# Shaping a nanobody against a Flavobacteriales peroxiredoxin

Target, a thioredoxin-dependent peroxiredoxin: MQNNNRTSLKSKLDEKKENFELKADDNKKRAYKEGQESVEKSGIVSSAKQVGEKAPNFTLNNALGQPVELNNYLKKGNVVLTWYRGGWCPYCNITLHELQQELPNFKANGATLIALTPELPDKSISTAEKHDLEFEVLSDLGNKIAKEYGIVFKLTDEVAEMYNKSFDMNGYNGDKSNELPLAATYIINKSGEIIYAFLDADYRNRAEPSEITAFLKKN

Starting nanobody: EVQLVESGGGLVQPGGSLRLSCAASGFTFIDYAMGWFRQAPGQEREFVALIYPGNGSTDYEDSAKGRFTISRDNAKNTVYLQMNSLKPEDTGVYFCAAIDPFEYDKTNMDYWGQGTQVTVSS

The target site includes a loop carrying W88 and C89, the nearby helical residues P90 and Y91, and the aromatics F20, Y32, Y163, F167 and Y203. Target lysines K16, K23, K28, K130 and K165 supply positive charge.

Numbering is sequential along each chain, with no antibody scheme. Every mutation is in the binder and is judged against the reference, the best design so far. All structures and binding effects here come from computation, not measurement.

## Trial 1

Does P101->S improve the binder's affinity for the target?

Result: No, predicted affinity drops, and the starting design remains the reference. In CDR3, the proline rests against target S166, whereas serine only grazes it. The binder gains a salt bridge to target K16, but its D31 loses a hydrogen bond to target Y172 and its P53 leaves target F167. Proline's rigidity may help position this version of the loop.

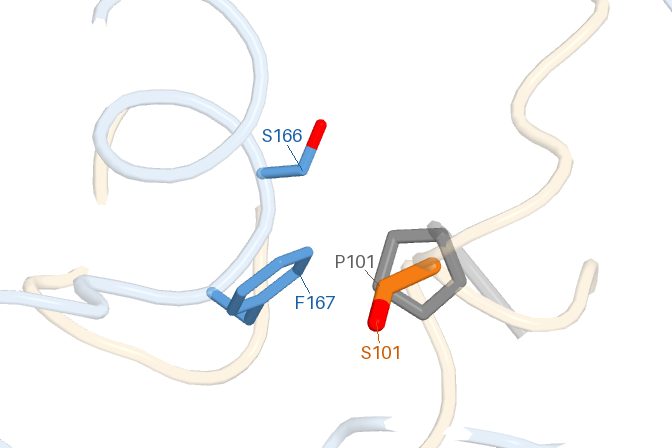
P101->S beside target S166 and F167, with the old side chain gray, the new one orange and target residues blue. Only one of the repeated predictions is pictured each time, with dashes for its possible hydrogen bonds; the text counts only contacts that most of the models share.

## Trial 2

Would N108->S hurt how the binder sticks?

Result: No, the prediction shows no real effect, and the reference stays. Both small polar side chains lie against target K23, so serine appears to be an adequate substitute at this CDR3 position.

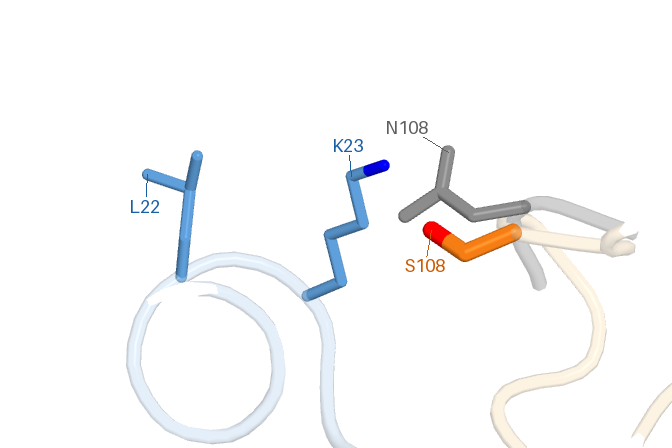
N108->S beside target L22 and K23.

## Trial 3

True or false: D100->G with N108->D would outperform the reference.

Result: False, it is predicted to underperform badly and is dropped. In the reference, binder D100 skims target K16 and P90, and binder N108 meets target K23. The variant cannot be placed reliably on the target. Glycine may loosen CDR3, or the relocated charge may fit poorly, but the effects cannot be separated.

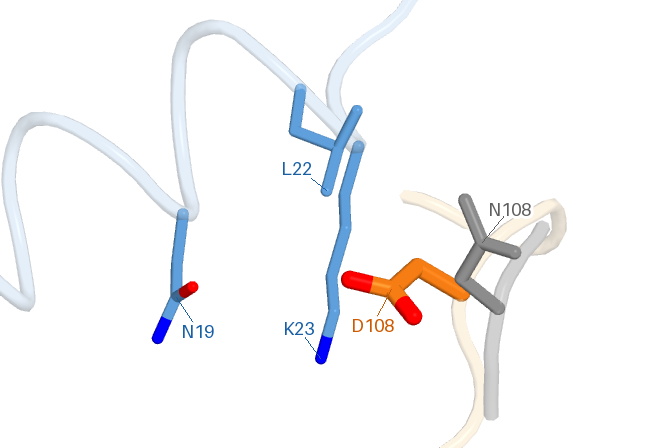
N108->D, overlaid on the reference pose, near target N19, L22 and K23.

## Trial 4

Does F102->N reduce how well the binder holds on?

Result: Yes, the predicted hold is greatly reduced, so phenylalanine stays. Its ring reaches from CDR3 into a pocket of target Y32, W88, P90, Y91, Y163, F167 and Y203. With asparagine, no dependable binding arrangement emerges. A short polar amide probably cannot fill this largely hydrophobic space.

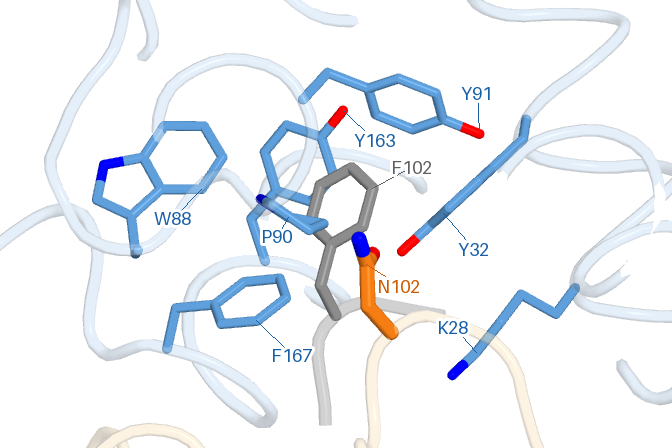
F102->N among target Y32, W88, P90, Y91, Y163 and F167.

## Trial 5

Would G54->Y with E103->W make the binder bind any differently?

Result: Yes, more weakly in the prediction, and neither is kept. The new CDR2 tyrosine lies against target F167 and Y172. In CDR3, tryptophan contacts target K16, F20, K23 and P90, but gives up glutamate's salt bridge to target K16 and hydrogen bond to target Y91. Added bulk may not repay those polar bonds, though either mutation could be responsible.

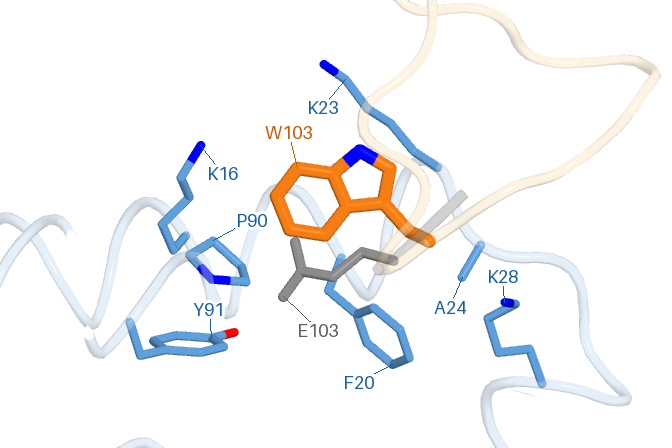
E103->W near target K16, F20, K23, P90 and Y91.

## Trial 6

Does combining D59->M with P101->S improve affinity?

Result: No, predicted affinity falls sharply, and the reference stands. Binder D59, in CDR2, pairs with target K165 in the reference, while binder P101 touches target S166. The variant has no trustworthy placement. It fares worse than serine alone, suggesting that methionine adds a cost here.

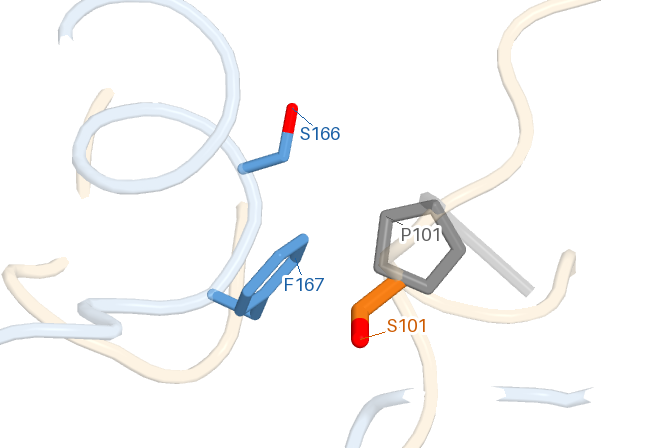
P101->S, overlaid on the reference pose, near target S166 and F167.

## Trial 7

Would N55->I with N108->Q hurt binding?

Result: Yes, the pair is predicted to hurt severely and is discarded. The asparagines sit against target D168 and K23, respectively. Isoleucine may be a poor neighbor for a carboxylate, and glutamine may be too long, but the variant's position is too uncertain to tell.

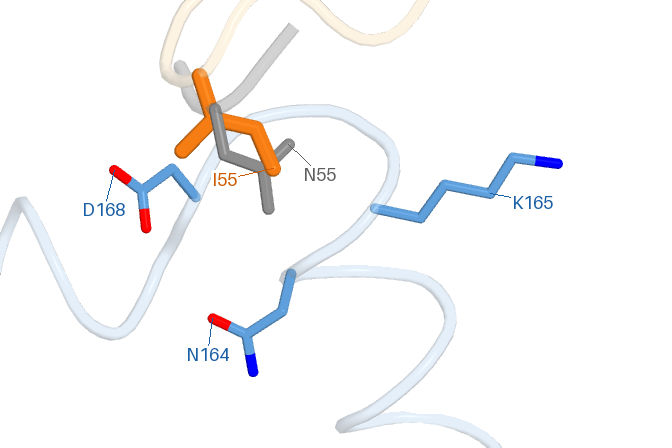
N55->I near target N164, K165 and D168.

## Trial 8

True or false: Y104->G with T107->N would outperform the reference.

Result: True, it is predicted to bind better and becomes the reference. Glycine gives up tyrosine's contact with target K23 but keeps the backbone hydrogen bond to target K28, which needs no side chain. Binder position 107 loses its faint touch on target K23. These contacts do not explain the gain, although CDR3 might settle more comfortably.

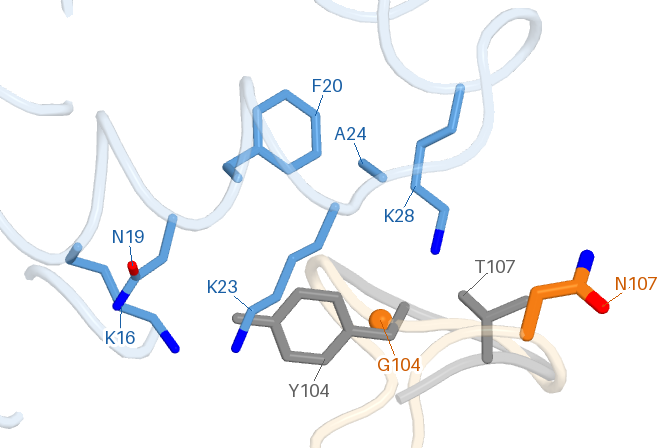
Y104->G and T107->N near target N19, F20, K23 and K28.

## Trial 9

Would G54->R with D59->Y change how the binder binds?

Result: Yes, it is expected to bind far more weakly, so both are rejected. Arginine hydrogen-bonds to target Y172 but brings positive charge close to target K130. Tyrosine forfeits aspartate's salt bridge to target K165, and binder N55 leaves target D168. Charge repulsion is a plausible contributor, though it is not tested alone.

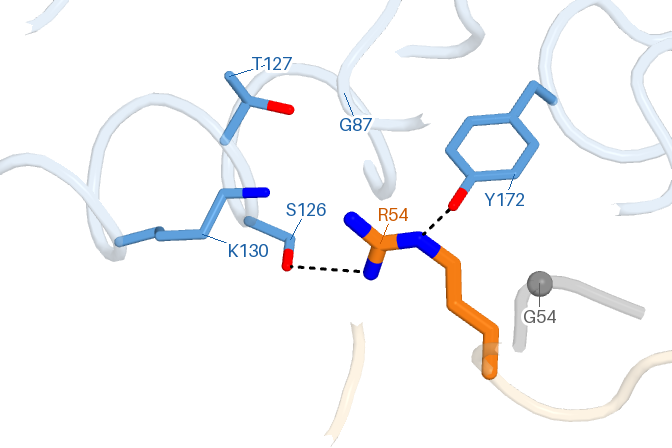
G54->R near target K130 and Y172, with the old binder overlaid on the new pose.

## Trial 10

Does P101->T with D105->V improve affinity?

Result: No, computed affinity drops steeply, and the reference is unchanged. There, binder P101 touches target S166 and bonds through its backbone to target K28. Binder D105 hydrogen-bonds to the backbone of target D25 despite their like charges. Valine would remove that repulsion, but its side chain cannot make the bond. With no reliable model of the variant complex, the cause remains open.

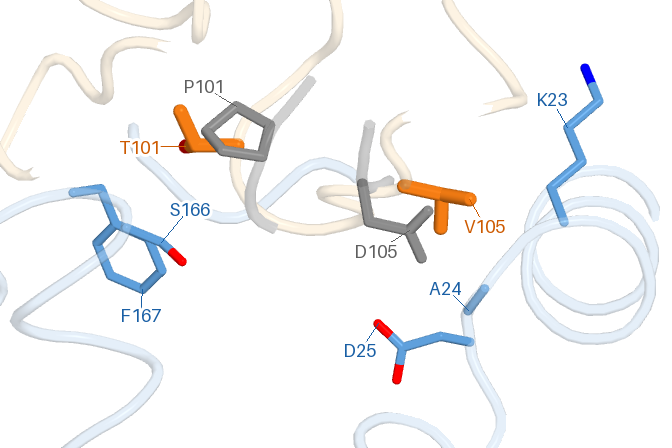
P101->T and D105->V near target A24, D25, S166 and F167.

## Trial 11

Would S57->Y hurt how the binder sticks?

Result: No, little effect is predicted, and serine is retained. Tyrosine turns a glancing CDR2 contact with target K165 into a fuller one. Meanwhile, binder Y52 loses its contact with that lysine and binder D59 loses its salt bridge to it, so gains and losses seem to cancel.

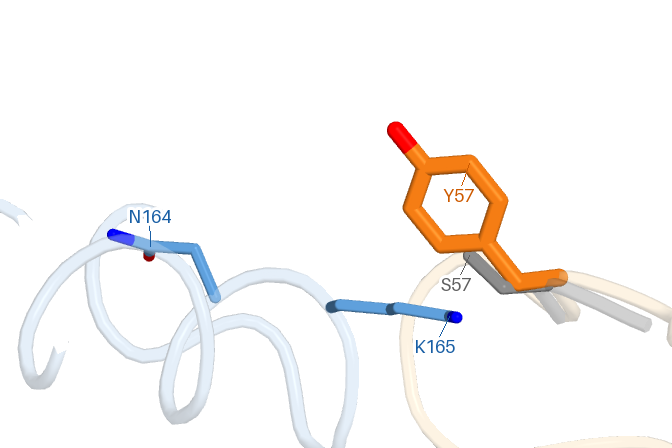
S57->Y beside target N164 and K165.

## Trial 12

True or false: F102->M would outperform the reference.

Result: True, predicted binding improves, making this the new reference. Methionine keeps the pocket contacts with target Y32, W88, P90, Y163 and Y203, gives up Y91 and F167, and reaches C89. Its backbone gains a hydrogen bond to target K28, and binder D100 now forms a salt bridge with target K16. A flexible hydrophobic chain may fill the pocket while letting the loop seat better.

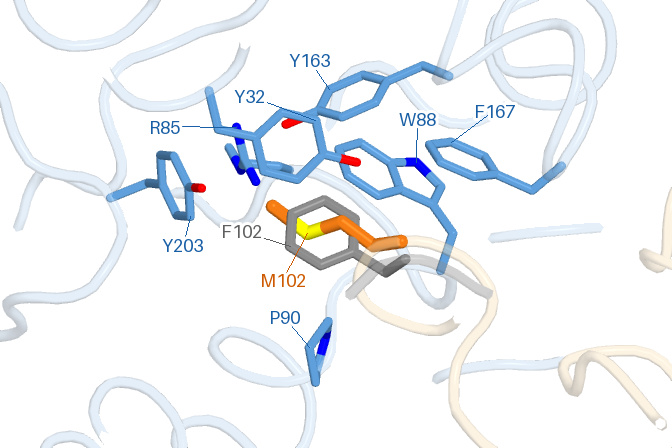
F102->M among target Y32, W88, P90, Y163 and Y203.

## Trial 13

Would D59->M with D100->Y leave binding any different?

Result: Yes, much weaker by prediction, and neither is carried forward. Binder position 59 makes no lasting contact before or after. Tyrosine at 100 lies against target W88 and P90 and hydrogen-bonds to target G87 and N93, but the salt bridges from binder D100 and D110 to target K16 disappear. Losing that charge pairing may outweigh the new contacts, though methionine could also contribute.

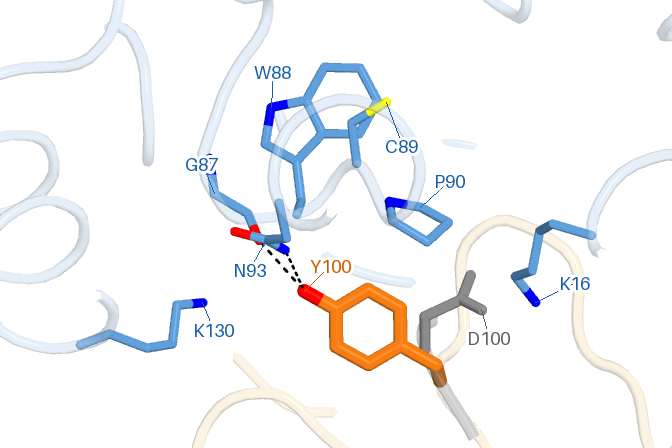
D100->Y near target K16, G87, W88, P90 and N93.

## Trial 14

Does D31->I with P101->S reduce the binder's hold?

Result: No, the predicted hold becomes firmer, and the pair enters the reference. In CDR1, isoleucine trades a salt bridge to target K130 and a hydrogen bond to target Y172 for light contacts. Serine preserves proline's contacts with target S166 and F167. Binder G54 gains a backbone-to-backbone hydrogen bond with target S166, and binder M102 reaches target F167, suggesting a favorable shift in fit. Serine alone is unfavorable in the starting design, so its surroundings seem to matter, and neither mutation can take sole credit.

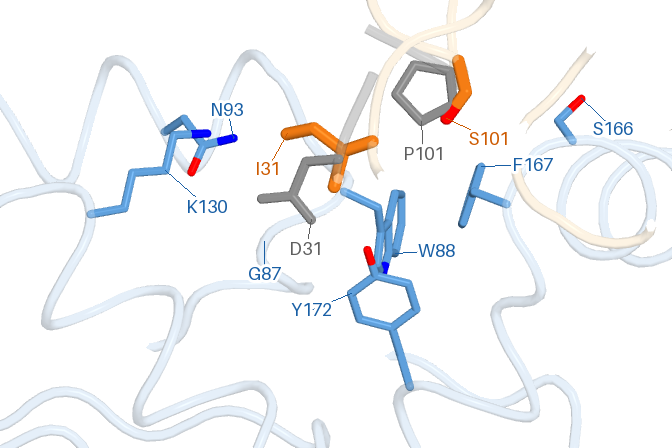
D31->I and P101->S near target K130, S166, F167 and Y172.

## Trial 15

Would G54->M with M102->W make the binder bind any differently?

Result: Yes, far more weakly according to the prediction, so the reference stays. There, binder G54 bonds to the backbone of target S166 and binder M102 fills the aromatic pocket. The variant finds no convincing fit. Tryptophan may overfill the pocket, or replacing glycine may disturb CDR2.

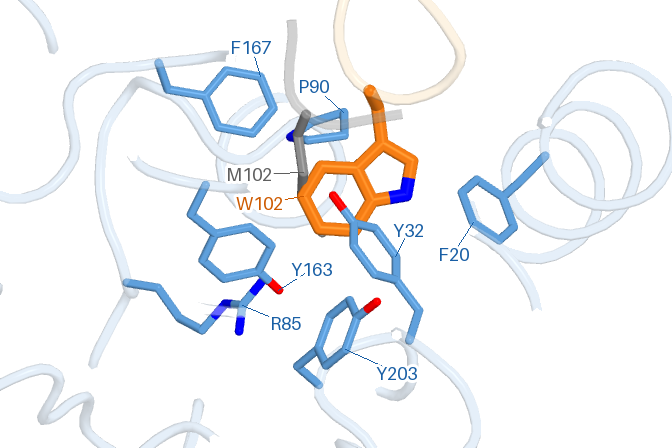
M102->W among target Y32, P90, Y163, F167 and Y203.

## The resulting design

The best design overall: EVQLVESGGGLVQPGGSLRLSCAASGFTFIIYAMGWFRQAPGQEREFVALIYPGNGSTDYEDSAKGRFTISRDNAKNTVYLQMNSLKPEDTGVYFCAAIDSMEGDKNNMDYWGQGTQVTVSS

It comes from trial 14, carries D31->I, P101->S, F102->M, Y104->G and T107->N, and is predicted to bind far better than the start, with a confidently modelled interface.

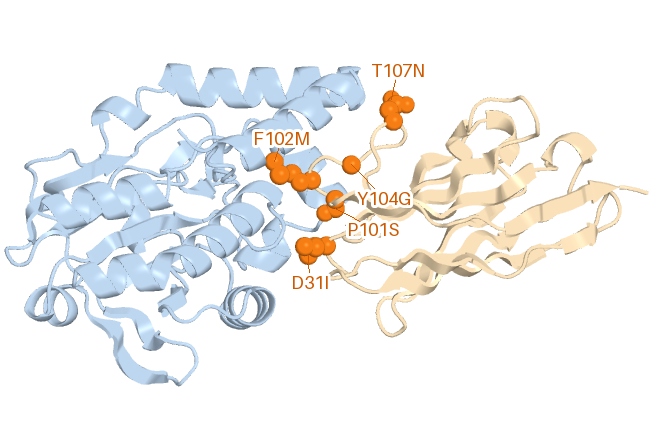
The whole complex, with the target pale blue, the binder pale orange and side chains that differ from the start as orange spheres.

## What this target wants

The predictions favor an interface carried by CDR3, with a hydrophobic side chain at binder position 102 in the target's aromatic pocket. Methionine does better than phenylalanine, while asparagine does far worse, as does tryptophan in the pairing tried.

They also favor acidic binder residues at 100, 103 and 110 around target K16. Glycine suffices at binder 104 for the backbone bond to target K28, binder D105 bonds to the backbone of target D25, and a small polar residue suits binder 108. In CDR2, glycine at 54 bonds to target S166. Serine at binder 101 is favored only in the later design, alongside I31.

The paired mutations, though less conclusive, argue against replacing the acids near target K16 with aromatics, enlarging binder position 54, or bringing positive charge close to target K130.